Designing a minibinder for an actinomycete HIT protein

The target is a HIT (histidine triad) domain-containing protein from Actinomycetes. Its site combines an acidic loop near the start of the chain with hydrophobic side chains on a short helix and nearby loops.

The target sequence is: MATDPDCLFCSIAAGSMGVEFVYADADVVAFRDIAPKAPVHLLVIPRQHFRDVRELAGDPAAGAALLAGVAAVAEQERLPYFTTVFNTGAESGQSVFHVHAHLLSGSGQIWAHGG

The starting minibinder, 94 residues long, is: NPIVEARLDLLRRLLRRMDQGEPEESSGQINRLLEEMAGSPDPANRRVFRRLVRYMEERGLIEFEEDSGRFRFSGPLEEYLEVLDAVEEEERRQ

Predicted starting complex, target first:
């Protein structure tokens, strides 16, 4: 499983940063965003290092594992509805280049124009 | 405190990467790491955050940008490393 020791999210997934997991399995971990934008705001990340959705798309099994992780977190947290967001690139708001799904719930429609 | 040590070690590595010409990616991670320390439930991490910011500001190594809510990093690597060393030494004396 490829990881980057200079990546904050790799270190979080390894358990070395003292971040409490809401969910963890062999492929993914989930934890609370430090600056939540909704009443429920979780980050779901692969343990393996992929910079963004573009890189993740090159590994279909990892992509499926991440999406399964999102669904598992939503089930565990009893979220009947939620929004999942991936930001790709600094201009779209990505600040850590380890792919992460934002899982958002409790604020109605987060994306007024989005699909 | 092993979490403080791990965070300071990662911070050193990110500062070295920033010095090697990866400022956007490194700056984003450094800011996120500082934010994690500032919001930590562990007082030691919050204390380390405050000392890092204070010492870096005193040396002109960081500038807080109010419009983004992030720090800008514009100093030489050696001075950042001196600050981290000083903060780590002070924490070991706790």
């Amino acid at each position: 499983m490829a990881t980057d020791p200079d990546c904050l999210f790799c270190s979080i997934a390894a358990g070395s940063m003292g971040v409490e997991f809401v969910y963890a399995d062999a492929d993914v971990v989930a934890f609370r965003d430090i600056a939540p934008k909704a009443p429920v705001h979780l980050l779901v990340i692969p343990r393996q290092h992929f910079r963004d959705v573009r890189e993740l798309a090159g590994d279909p099994a990892a992509g499926a594992a991440l999406l399964a992780g999102v669904a598992a977190v939503a089930e565990q947290e009893r979220l009947p509805y939620f929004t999942t967001v991936f930001n790709t690139g600094a201009e779209s708001g990505q600040s850590v280049f380890h792919v992460h799904a934002h899982l958002l719930s409790g604020s109605g429609q987060i994306w007024a124009h989005g699909g | 405190n092993p979490i403080v040590e791990a965070r300071l070690d990662l911070l050193r590595r990110l500062l070295r990467r920033m010095d090697q010409g990866e400022p956007e990616e490194s700056s984003g991670q450094i800011n996120r790491l500082l934010e994690e320390m500032a919001g930590s439930p562990d007082p030691a991490n919050r204390r380390v955050f405050r000392r890092l910011v204070r010492y870096m500001e005193e040396r002109g190594l960081i500038e807080f940008e109010e419009d983004s809510g992030r720090f800008r990093f514009s100093g030489p690597l050696e001075e950042y490393l001196e600050v981290l060393d000083a903060v780590e030494e002070e924490e070991r004396r706790q």

The binder's first helix lies against target Asp6, Leu8 and Met17, while its second meets target Leu8, Ile34 and Val96. All structures here, and the binding outcomes drawn from them, are computed rather than measured.

What happens when the first round changes binder leucine 10 to tryptophan, arginine 17 to asparagine and glutamine 29 to phenylalanine? The combination is predicted to weaken binding greatly and is dropped. Originally, Leu10 touches target Asp6, Leu8 and Met17, Arg17 forms salt bridges with target Asp4 and Asp6, and Gln29 hydrogen-bonds to the target backbone. The variant cannot be placed reliably. Added bulk and lost polar partners are plausible causes, but no single swap can be blamed.

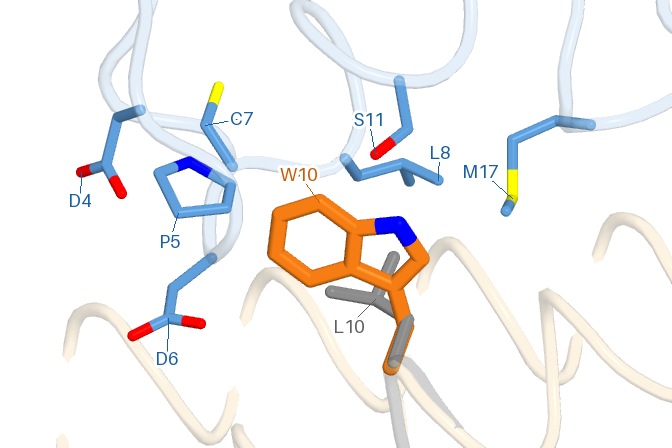
Leucine 10 to tryptophan is laid onto the earlier pose, with the old side chain gray, the new one orange and target residues, including Asp6, Leu8 and Met17, blue. These views use one predicted model apiece and draw its polar contacts as dashes; the discussion ignores those that don't recur across predictions.

How does the starting binder respond to changing glycine 39 to serine in its second helix? The swap is predicted to be tolerated, without gain, and is not kept. Both residues only graze target Ile34, and a new contact between binder Glu36 and that isoleucine makes no evident difference.

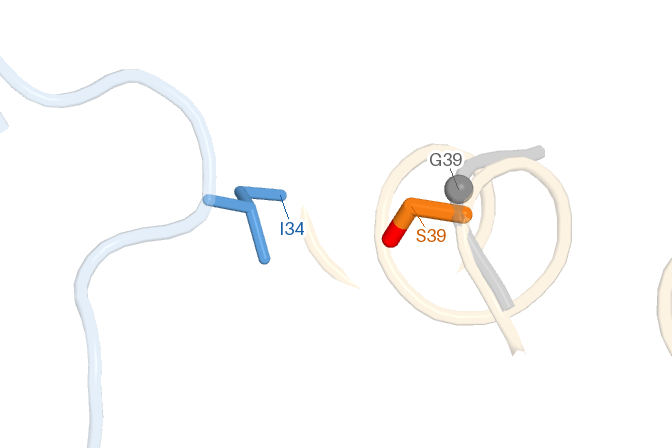
Glycine 39 to serine is shown beside target Ile34.

What about changing binder arginine 32 to lysine, alanine 38 to glutamate and alanine 86 to arginine together? This variant is expected to be a stronger binder and becomes the current lead. In the second helix, Lys32 keeps arginine's contacts with target Leu8 and Val96, but trades target Phe9 and Ile34 for a salt bridge to target Asp33. Binder Glu36 also settles against target Ile34. The charge pair may help, although the other swaps, which make no lasting target contact, could contribute too.

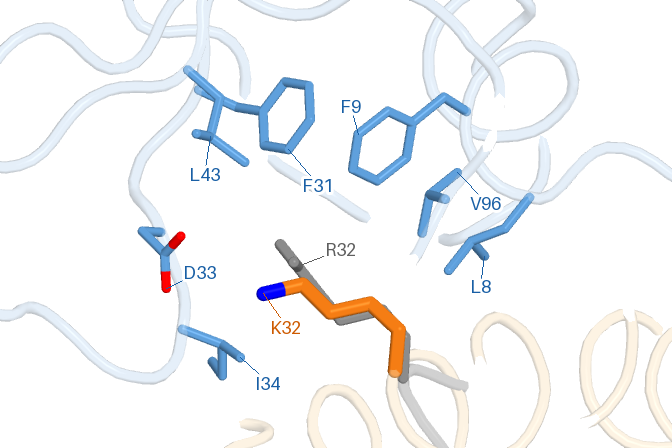
Arginine 32 to lysine is shown among target Leu8, Phe9, Asp33, Ile34 and Val96.

Does changing isoleucine 3 to lysine in the binder's first helix matter? Predicted binding stays about the same, so the current lead stands. Lysine rests on target Met17 and Gly18 as isoleucine does, probably through its hydrocarbon stem. Binder Lys32 loses its salt bridge and binder Glu36 its target contact, at no apparent cost.

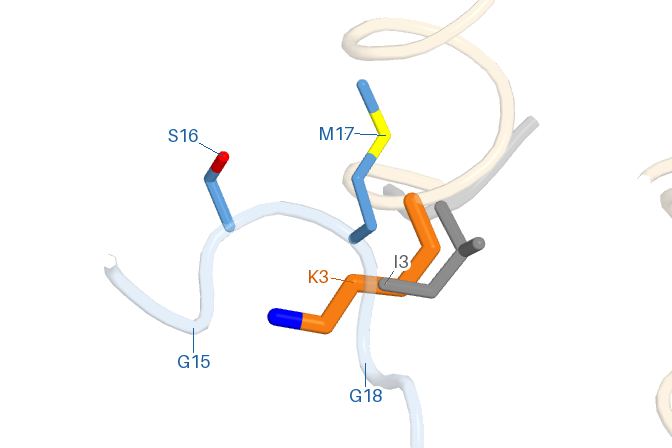
Isoleucine 3 to lysine is shown beside target Met17 and Gly18.

And if the swap is binder isoleucine 3 to valine? The modelled interaction holds steady, and isoleucine stays. Valine still reaches target Met17 and Gly18, so isoleucine's extra carbon seems dispensable.

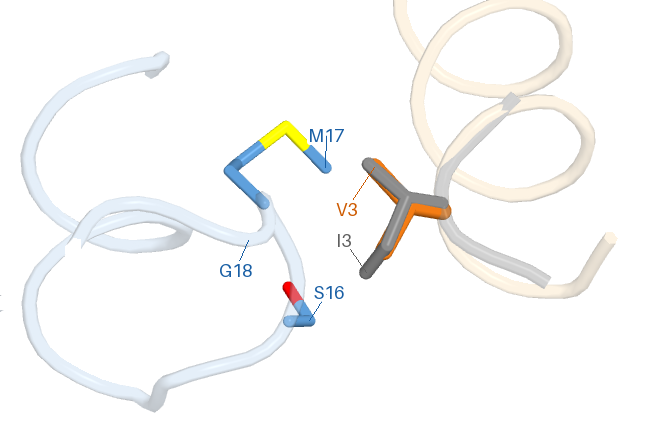
Isoleucine 3 to valine is shown with target Ser16, Met17 and Gly18.

What comes of changing leucine 84 to isoleucine in the binder's fourth helix? It is predicted to be tolerated, with no benefit to carry forward. Neither of these similar side chains has a stable contact with the target.

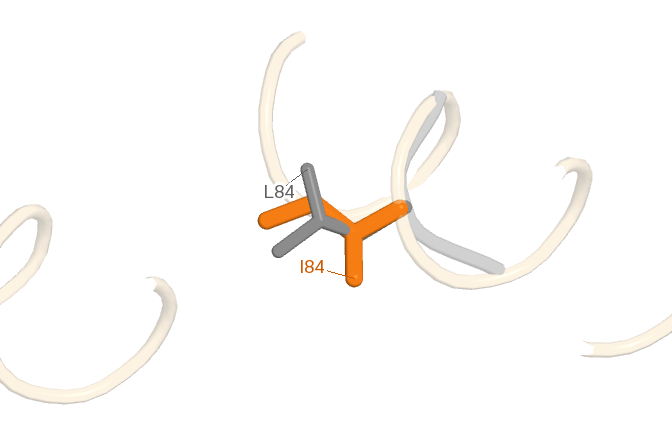
Leucine 84 to isoleucine is shown with no target residue close enough to draw.

How does methionine 56 to phenylalanine fare in the binder's third helix? Binding is expected to be much the same, and methionine remains. The aromatic ring, like the flexible chain it replaces, stays out of the interface.

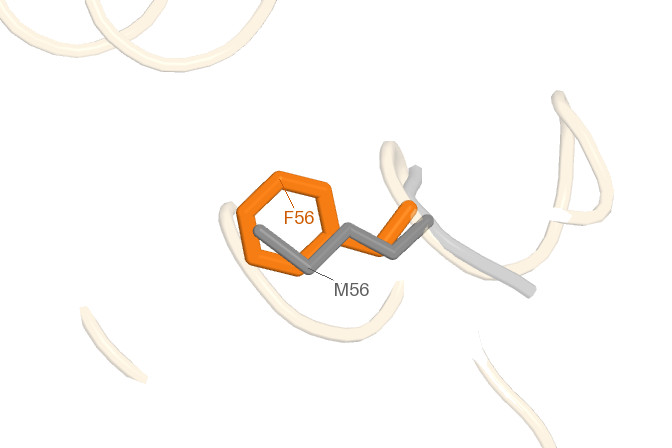
Methionine 56 to phenylalanine is shown with no target residue nearby.

What if binder leucine 15 goes to alanine? This round leaves predicted binding about level and the current lead in place. Although the position belongs to the first helix, neither residue engages the target, so trimming it removes no interface contact.

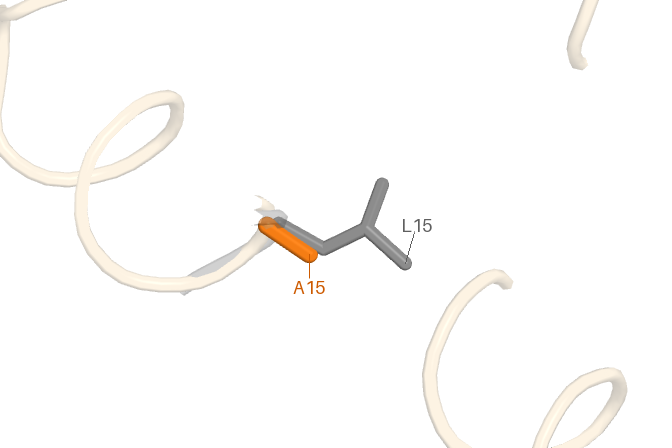
Leucine 15 to alanine is shown with no target residue in range.

What follows from changing glutamine 29 to asparagine in the binder's second helix? The swap is predicted to strengthen binding and joins the current lead. Glutamine hydrogen-bonds to the backbone of target Asp6 and Leu8 and touches target Val96, whereas asparagine keeps just the bond to Leu8. Contacts alone do not explain the gain, though a shorter amide may give up less freedom on binding.

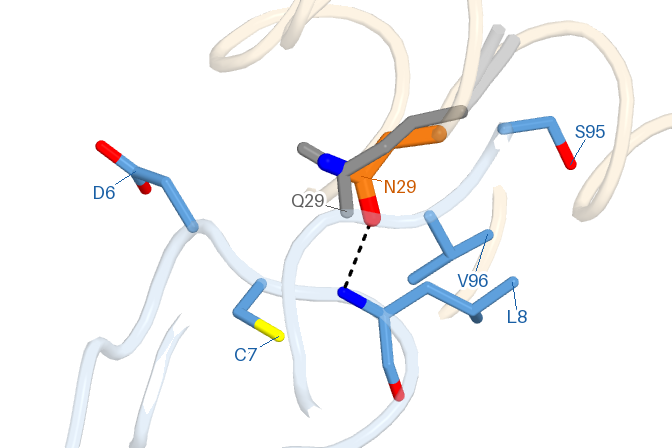
Glutamine 29 to asparagine is shown near target Asp6, Leu8 and Val96.

How does the binder take a change of isoleucine 3 to tyrosine? The modelled interaction gets much weaker, and the swap is discarded. Isoleucine sits on target Met17 and Gly18, but the variant has no dependable docked position. Since valine and lysine both fit, the broad, rigid ring is a likely obstacle.

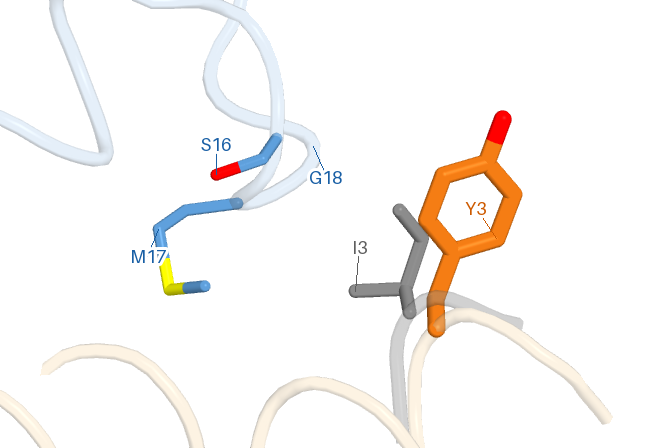
Isoleucine 3 to tyrosine is laid onto the earlier pose beside target Met17 and Gly18.

What does changing binder lysine 32 to tyrosine do? It is predicted to be very damaging, so lysine stays. Tyrosine retains the contacts lysine now has with target Leu8, Phe9 and Val96 and adds target Ile34, but cannot form the salt bridge to target Asp33. That loss may matter here, though the bridge disappears harmlessly in the Lys3 variant, so it is at best a partial explanation.

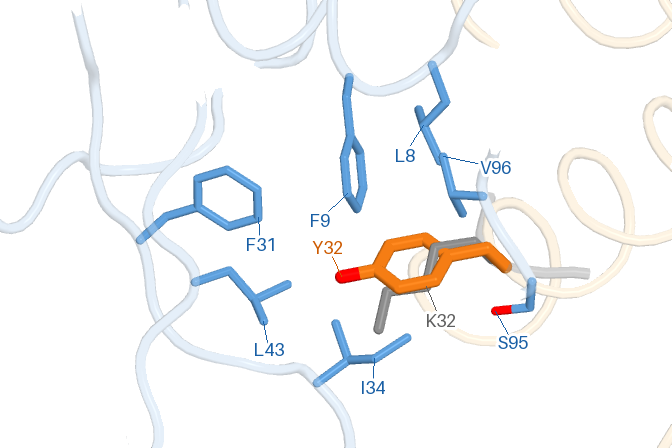
Lysine 32 to tyrosine is shown among target Leu8, Phe9, Ile34 and Val96.

Where does changing binder leucine 10 to threonine take the design? The result is expected to be a far weaker binder and is set aside. Leucine spans target Asp6, Leu8 and Met17, while threonine reaches only Met17. The small polar side chain probably leaves this patch underfilled, even though binder Asn29 now leans on target Leu8.

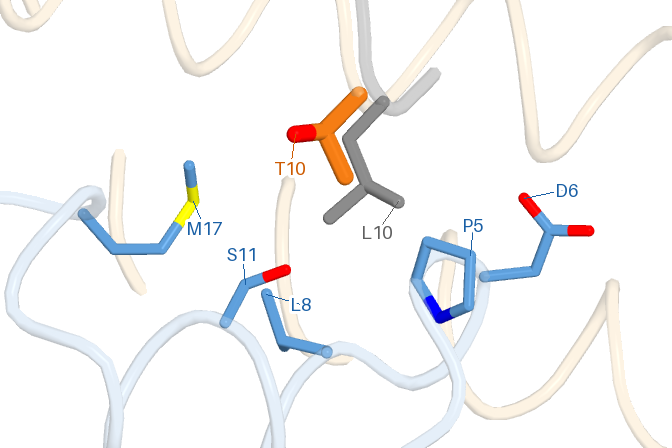
Leucine 10 to threonine is shown with target Asp6, Leu8 and Met17.

What happens on changing binder glycine 39 to valine? Predicted binding weakens sharply, and glycine is retained. Valine presses against target Ile34, which glycine and serine merely brush. Its branched side chain may crowd the interface or strain the binder's backbone, so an added contact need not help.

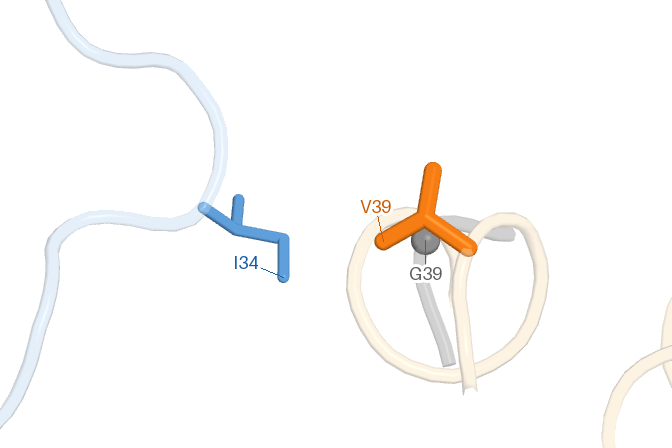
Glycine 39 to valine is shown beside target Ile34.

How about glutamate 36 to leucine in the binder's second helix? This swap is predicted to be advantageous and enters the current lead. Glutamate lies against target Ile34, whereas leucine meets target Val19. Pairing hydrophobic side chains plausibly accounts for the gain, which comes even as binder Lys32 loses target Phe9 and its salt bridge to target Asp33.

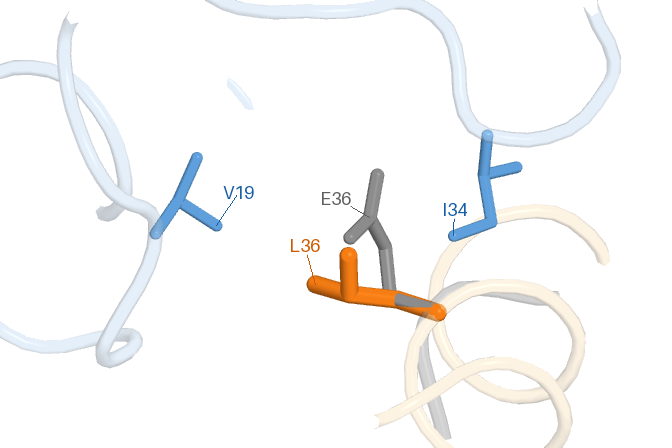
Glutamate 36 to leucine is shown with target Val19 and Ile34.

With Leu36 in the binder, what does lysine 32 to tyrosine do? It is now predicted to be tolerated, though with no advantage, so lysine remains. Tyrosine adds target Phe9 and Ile34 to lysine's contacts with target Leu8 and Val96, and binder Glu24 picks up target Phe97. There is no salt bridge left to lose, and leucine may suit a neighboring ring better than glutamate does. A swap's effect can depend on its surroundings.

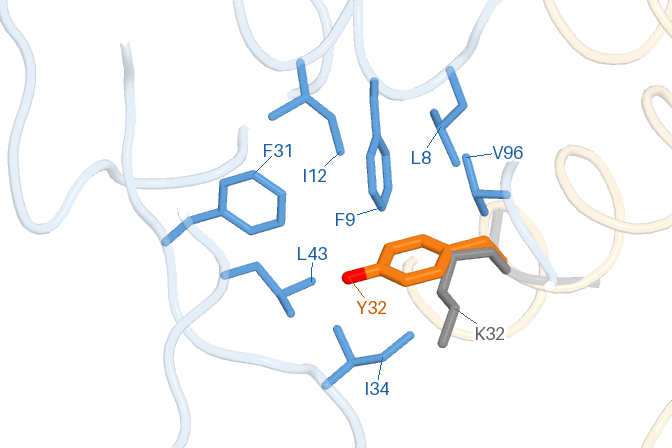
Lysine 32 to tyrosine is shown with target Leu8, Phe9, Ile12, Ile34 and Val96.

What results from changing binder leucine 36 to lysine? The modelled interaction gets far weaker, and leucine is kept. Lysine leaves target Val19 for target Ile12. As with glutamate, a charge probably sits poorly among these hydrophobic residues.

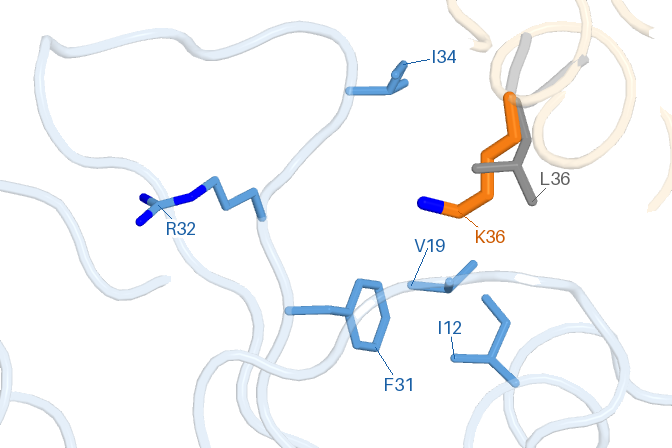
Leucine 36 to lysine is shown near target Ile12, Val19 and Ile34.

The best design overall carries arginine 32 to lysine, alanine 38 to glutamate, alanine 86 to arginine, glutamine 29 to asparagine and glutamate 36 to leucine. It is expected to be a much stronger binder than the start, and its interface is predicted with confidence.

Its sequence is: NPIVEARLDLLRRLLRRMDQGEPEESSGNINKLLELMEGSPDPANRRVFRRLVRYMEERGLIEFEEDSGRFRFSGPLEEYLEVLDRVEEEERRQ

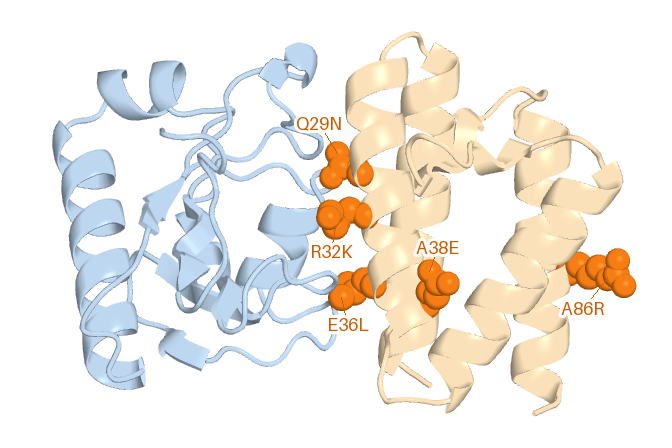
The final complex shows the target in pale blue and the binder in pale orange, with side chains that differ from the start as orange spheres.

On the binder's first helix, the predictions favor a leucine at position 10 spanning target Leu8 and Met17, and isoleucine, valine or lysine at position 3. Arginines supply the polar contacts, though none is tested alone: binder Arg7 bonds to the backbone of target Met17, while binder Arg13 and Arg17 pair with the target's acidic loop.

On the second helix, they favor a short amide at position 29 for the backbone of target Leu8, and a hydrophobic leucine at 36 for target Val19. Lysine serves at 32, with tyrosine matching it only once Leu36 is present. Binder Leu33 also covers target Leu8, and binder Glu25 pairs with target Arg51. The predictions argue against a large ring at binder position 3, a small polar residue at 10, a charge at 36 and a branched side chain at 39, and they show no gain from single swaps away from the interface.